Substitutions in a minibinder designed against Regulator of G-protein signaling 20

The target is Regulator of G-protein signaling 20, with the sequence: MGPGMSRRDTLGSLAGSNTTPLPFHGPVSAKPTPEEVQGWAQSFDKLMKSPAGRNVFREFLRTEYSEENMLFWLACEELKTECNKQTIDEKARMIYEDYISILSPKEVSLDSRVREVINRKMQEPSSHTFDDAQLQIYTLMHRDSYPRFLNSAIYKSLLQTVSHSSSES

The starting minibinder has the sequence: QDLTEEEIEEILIEIGGKRYKKVGSNLKLQRRIAAKLLIFVDAGELSEEAREAIEKLKRIIDAKQ

Predicted complex (target, then binder):
Amino acid sequence: MGPGMSRRDTLGSLAGSNTTPLPFHGPVSAKPTPEEVQGWAQSFDKLMKSPAGRNVFREFLRTEYSEENMLFWLACEELKTECNKQTIDEKARMIYEDYISILSPKEVSLDSRVREVINRKMQEPSSHTFDDAQLQIYTLMHRDSYPRFLNSAIYKSLLQTVSHSSSES
Amino acid sequence: QDLTEEEIEEILIEIGGKRYKKVGSNLKLQRRIAAKLLIFVDAGELSEEAREAIEKLKRIIDAKQ
């Protein structure tokens, strides 16, 4: 019942065996335009609103062992679209076990106030239970990961590739 | 400046108190933990002296990449 009782890895839970949230649909068939890739450097919001941008940024985050931040953010976005009370409850409990529980290997870092508020809201979760935490993690990624992503080989090589192959013909 | 991965781990554990008991010697995991600790400094749960130490470690870790 309580969050600290569940160990998904040790209890053999298979429901979230692939904890990847919304898949990037069509990365091979939906190459981003040079304008899109350039736009990712204009603001973090543009990067995070772009499906191709999120996939490339996730690739970068994996090289830095911090992909859980994006996965948590995406799961919270998905929760916001839910209208069914039972589905909201189920997804909120999965998010808590995977990302909020101190026992989770994918725990995201949240201050004590944000964590306390979540713990109270888990009595009756809503589609917005994690909004403050989501903002805190978004802010962390924006301040820490995003500048390094823009200087990464992953981003720079992609920008060069799309610029040479699209409009130069 | 010339810190080993083991020394970096020890410093991160010390700064974090009970928050992390083992960080590992992987530089990227250590970088992740350092970034996570700044959330606690921002919230006032760790001191501003801790911020200075964490930011220095981040620079050291980034330079070793």

All structures and effects on binding described here come from computation, not from experiment.

The first variant combines R31F in the binder's second helix with D62F in its third. The starting design has no reliably modelled position on the target, so neither original residue has known contacts. The pair is predicted to impair binding. The variant cannot be placed reliably either, leaving no contacts to explain the result, and the starting design remains the running best.

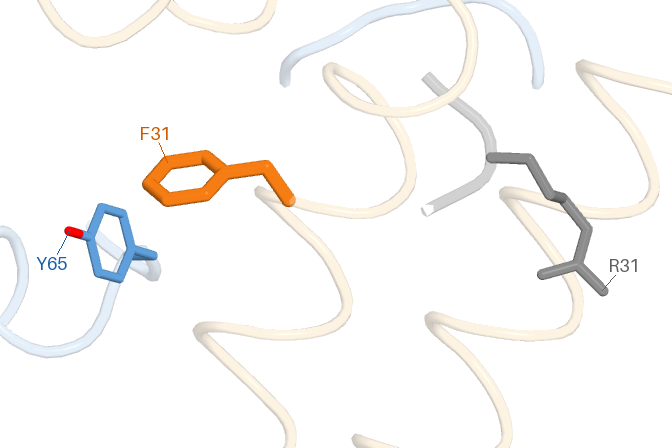
R31F near target Y65, with the old binder overlaid on the new pose; close-ups show old side chains in gray, new ones in orange and target residues in blue. Here and below, any dashes link polar atoms that lie close in one sampled model; the text follows the consensus of the predictions, so the two can differ.

The next variant pairs N26L, in a binder loop, with R32S, in the second helix; again, the original residues have no assignable partners. Predicted binding is reduced. The position of the binder remains uncertain, so no structural reason can be given, and both substitutions are dropped.

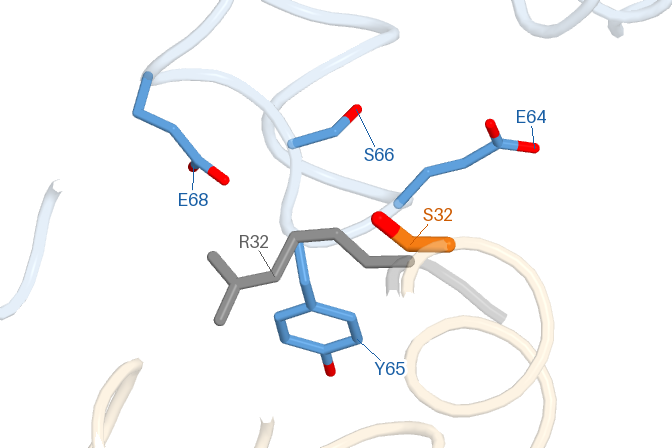
R32S with target E64, Y65, S66 and E68.

K21R, in a loop, is introduced together with I33Y, in the second helix, still without known contacts for the original residues. The combination is predicted to improve binding greatly and becomes the running best. The binder now takes a defined position, in which R21 forms a salt bridge with target E107 and Y33 makes no consistent contact. The charge pair may help, or the tyrosine may steady the binder's own fold, but the two contributions cannot be separated.

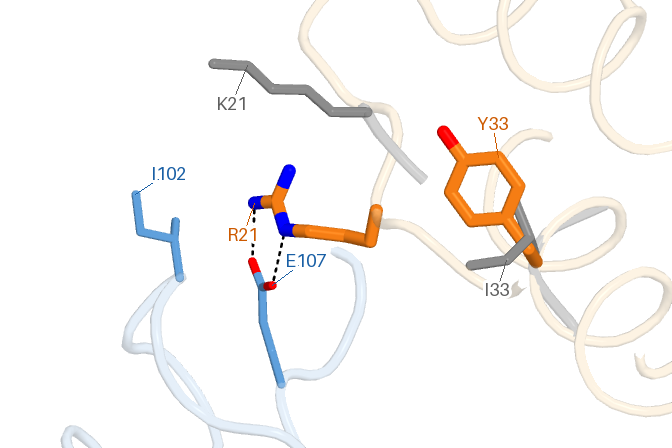
K21R and I33Y with target I102 and E107.

R32S is now made alone on this background. Binder R32 lies against target Y65, hydrogen bonds to its backbone and forms a salt bridge with target E68. The substitution is predicted to be strongly beneficial and is carried forward. S32 only grazes target E64, Y65 and S66, and binder K36 loses its hydrogen bonds to target S109 and the E107 backbone. The contacts do not explain the gain, although a small side chain may let the helix settle more comfortably. The earlier result with R32S involved N26L and a different background, so it did not reveal this effect.

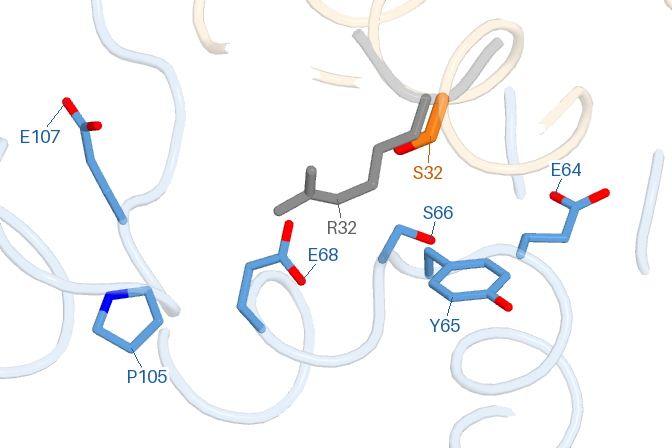
R32S with target E64, Y65, S66, E68, P105 and E107.

I39E and D42E both alter the second helix. Binder I39 rests on target S109, D111, Q136 and L140, while D42 pairs with target R143. Predicted binding is sharply reduced, and the variant is discarded. No dependable model of the complex results. A glutamate at position 39 would put a charge against nonpolar L140 and beside acidic D111 on the target, a plausible cost, though the longer acid at position 42 could also contribute.

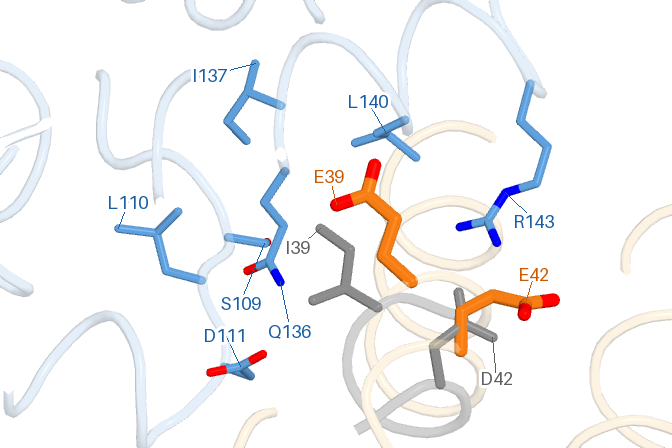
I39E and D42E with target S109, L110, D111, Q136, L140 and R143.

K36R replaces a second-helix lysine that forms a salt bridge with target E68 and lies against target S109. The substitution is predicted to be neutral, and the running best keeps K36. The arginine preserves both interactions and adds a hydrogen bond to the backbone of target E107. Either long, positive side chain appears to suit this site, and an extra hydrogen bond need not bring a net gain.

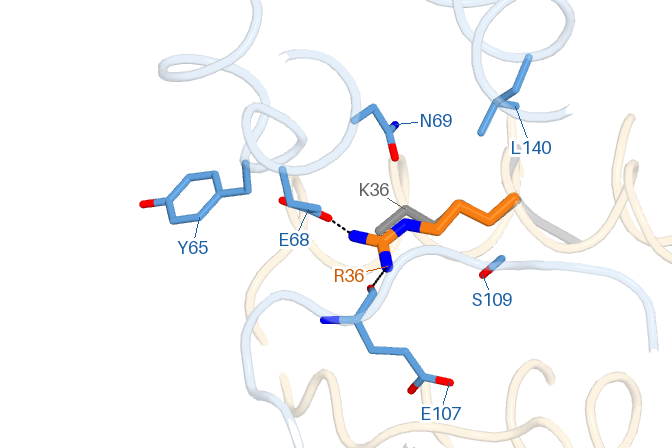
K36R with target Y65, E68, N69, E107, S109 and L140.

R21E reverses the charge of the binder loop residue that pairs with target E107 and sits close to the similarly charged target R115. Predicted binding is essentially unchanged, and R21 is retained. E21 now lies near the negative charge of target E107. One unfavorable charge pairing has thus replaced another, and the loss of the salt bridge makes little difference, which suggests that this bridge is dispensable here.

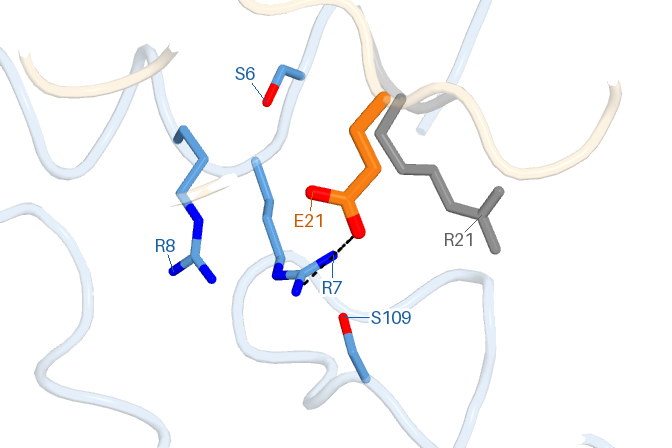
R21E with target S6, R7, R8 and S109.

K36R is next combined with A50S in the third helix. Binder K36 contacts target E68 and S109, whereas A50 has no regular partner on the target. Together they are predicted to improve binding, and both enter the running best. R36 keeps the E68 salt bridge, lies against target L140 and hydrogen bonds to the backbone of target Y65, as binder S32 now does too. S50 still makes no lasting contact. Since K36R alone was predicted to be neutral, A50S may act indirectly, perhaps by adjusting how the helices sit, but it is not tested without R36.

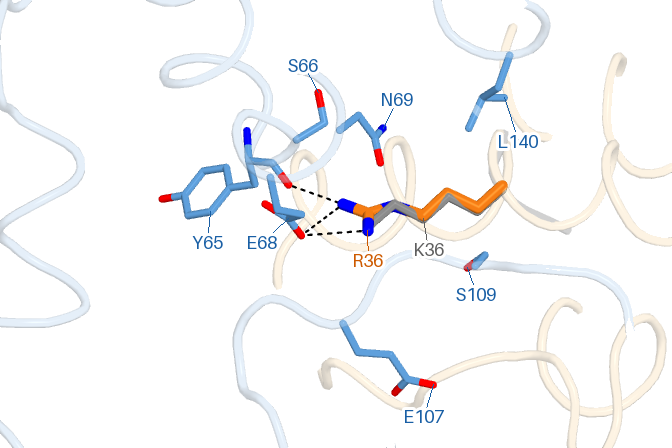
K36R with target Y65, S66, E68, N69, E107, S109 and L140.

F40Y adds a hydroxyl to a second-helix ring that lies over target S109, L110 and D111. It is predicted to be strongly deleterious and is not kept. Y40 still meets target S109 and D111 but no longer L110. Binder R36 gains a hydrogen bond to target S109 and leaves L140, and both S32 and R36 lose their hold on the target Y65 backbone. The hydroxyl probably fits poorly against this target loop, with consequences further along the binder helix.

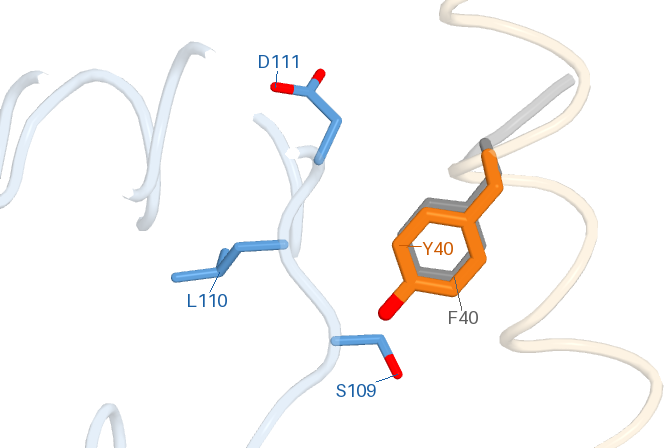
F40Y with target S109, L110 and D111.

A35E and R36Y change adjacent residues of the second helix. Binder A35 sits against target D144, and R36 engages target Y65, E68 and L140. The pair is predicted to impair binding severely, so the running best stands. The variant has no trustworthy placement. Glutamate would bring a larger, negative side chain up against target D144, and tyrosine cannot form a salt bridge with target E68; either could account for the loss.

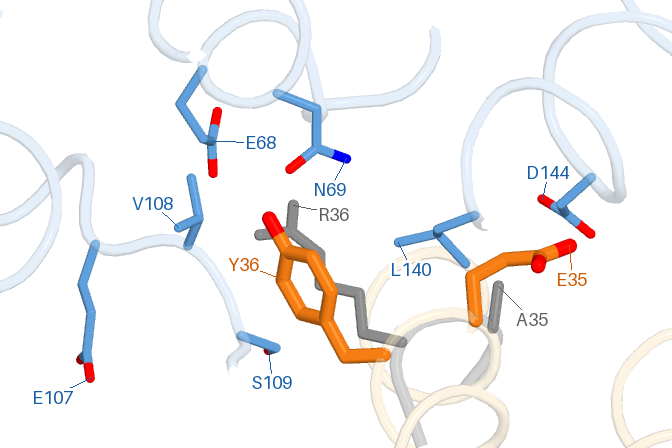
A35E and R36Y with target E68, N69, E107, S109, L140 and D144.

Another variant joins R36Q with E45V. Besides the contacts of R36 with target Y65, E68 and L140, this affects binder loop residue E45, which lies against target D111 despite their like charges and hydrogen bonds to target S112, including its backbone. Predicted binding is much reduced, and neither substitution is adopted. The binder can no longer be positioned with confidence. Glutamine lacks the positive charge and valine has no hydrogen-bonding side chain, so polar anchors are probably lost at both ends of the interface.

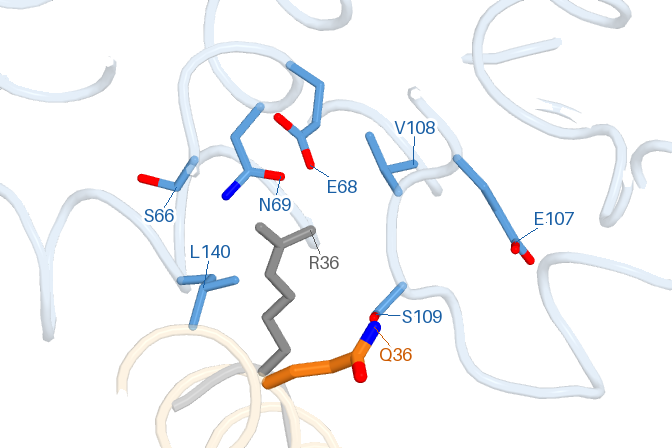
R36Q with target S66, E68, N69, E107, S109 and L140.

R36Y is then paired with K58H in the third helix. Binder R36 forms a salt bridge with target E68, and K58 forms one with target D144. This variant is predicted to be highly deleterious and is set aside. Its arrangement on the target is unresolved. Histidine is shorter than lysine and mostly uncharged at neutral pH, so both bridges are likely to be compromised, in unknown proportion.

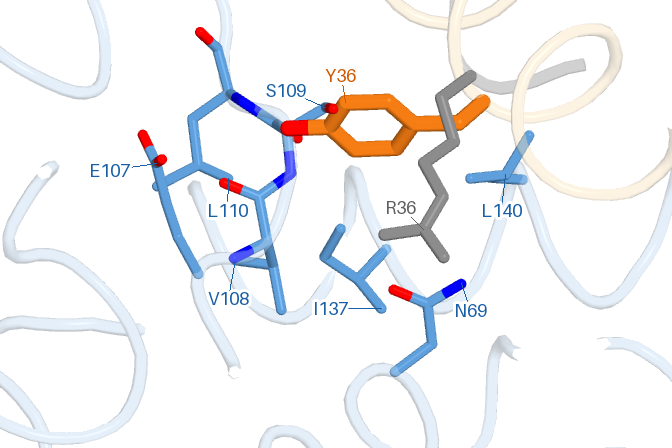
R36Y with target N69, E107, S109, L110, I137 and L140.

R36S and I39D lie about a turn apart on the second helix. Binder R36 reaches target Y65, E68 and L140, and I39 nestles among target S109, L110, D111, Q136 and L140. A large reduction in binding is predicted, and the running best is unchanged. No reliable complex is obtained. Serine is probably too short to reach target E68, while aspartate would place a charge where a nonpolar side chain was packed, though neither is tested alone.

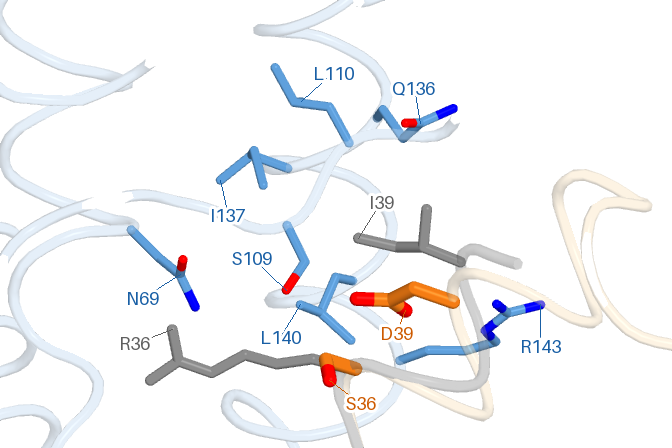
R36S and I39D with target N69, S109, L110, Q136, L140 and R143.

L38A shortens a second-helix residue that only brushes target R143. It is predicted to impair binding markedly and is not retained. A38 has no persistent target contact, and several interactions disappear elsewhere: binder S32 with the target Y65 backbone, binder R36 with target L140, and binder D62 with target R148. These scattered losses suggest that the leucine supports the binder's own packing, holding other residues in place.

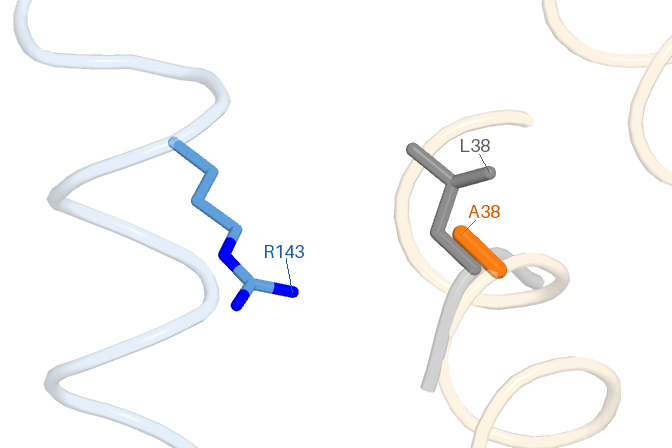
L38A with target R143.

L38F puts an aromatic ring at the same position, where leucine has only marginal contact with target R143. The substitution is predicted to be strongly deleterious, and L38 stays. The model gives no dependable position for the binder. With both a smaller and a larger side chain disfavored, the site appears to need the particular size and shape of leucine.

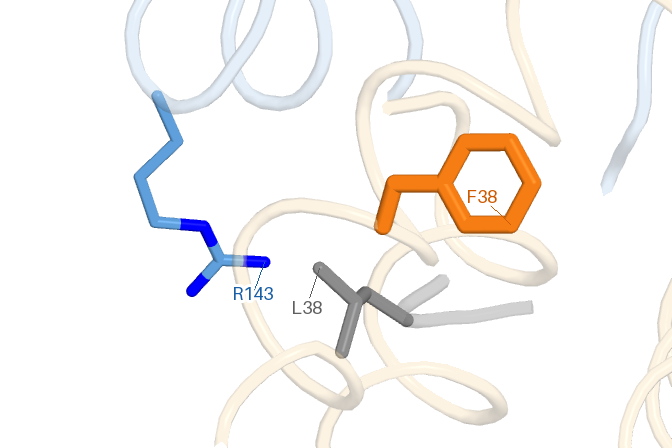
L38F with target R143.

F40L exchanges the binder ring lying over target S109, L110 and D111 for a branched aliphatic side chain. Predicted binding is greatly reduced, so F40 is kept. The variant cannot be placed securely. Taken with F40Y, this suggests that nonpolar character alone is insufficient, and that the target loop suits a flat ring without a polar tip.

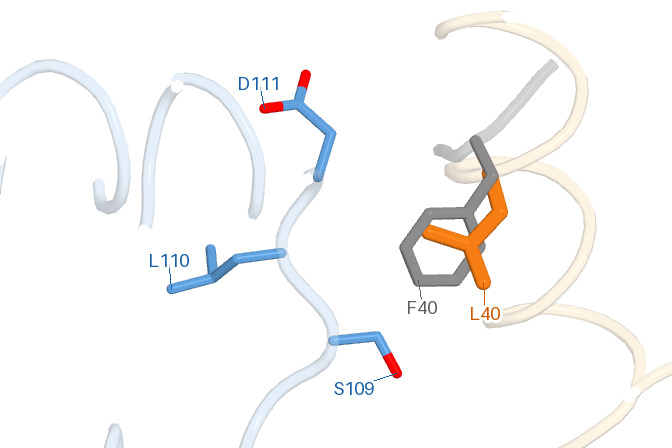
F40L with target S109, L110 and D111.

R31K and S32H alter neighbors in the second helix. Binder R31 pairs with target D144 and lies against target R148 despite their shared charge, and S32 hydrogen bonds to the target Y65 backbone. The combination is predicted to impair binding substantially and is not adopted. The resulting complex is too uncertain to yield contacts. Histidine may crowd a site where serine outperformed arginine, and lysine lacks the flat guanidinium group that could stack on target R148, but the effects are not separated.

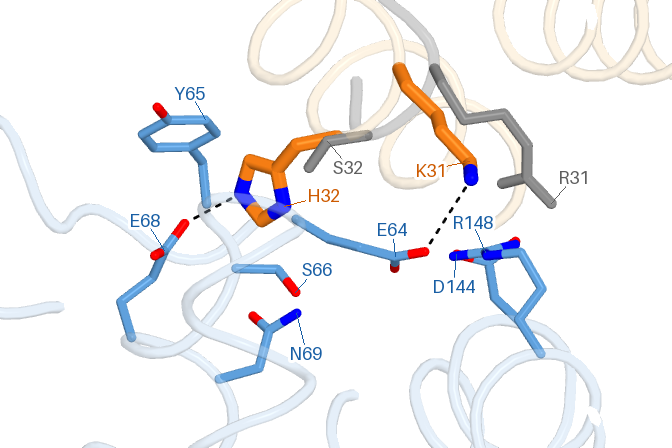
R31K and S32H with target E64, Y65, S66, E68, D144 and R148.

The best design overall carries K21R, R32S, I33Y, K36R and A50S. It has a confidently modelled interface and is predicted to bind far better than the starting design. Its sequence is: QDLTEEEIEEILIEIGGKRYRKVGSNLKLQRSYAARLLIFVDAGELSEESREAIEKLKRIIDAKQ

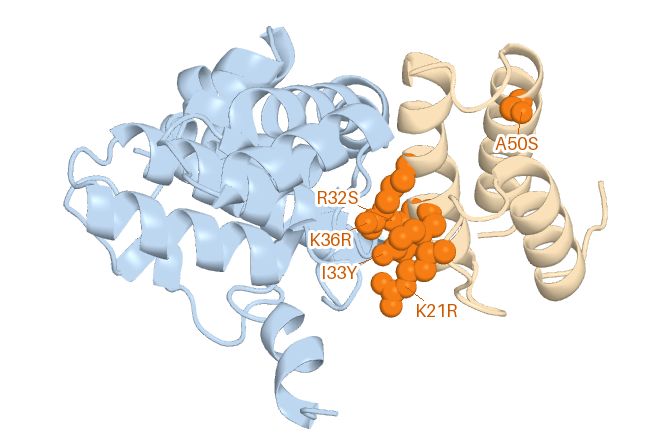
The whole final complex, with the target in pale blue, the binder in pale orange and side chains that differ from the start as orange spheres.

The predictions favor a binder whose second helix carries most of the interface. At its center they favor phenylalanine at position 40 over the target S109 to D111 loop, nonpolar I39 against that loop and target L140, and leucine at position 38, probably as structural support. Position 32 suits a small serine beside the target Y65 backbone, and position 36 a long, positive side chain reaching target E68, with arginine in the best design.

Around this center, binder K28 and L29 rest on target Y65, A35 on target D144 and A43 on target D111, while E45 hydrogen bonds to target S112. Binder R31 and K58 pair with target D144, D42 with target R143, and D62 with target R148; none of these surrounding residues is tested alone. The charge at position 21 appears to matter little.

The predictions most clearly disfavor tyrosine or leucine at position 40, alanine or phenylalanine at 38, and arginine at 32. They also argue against acids at 35 or 39 and uncharged residues at 36, although that evidence comes only from paired substitutions.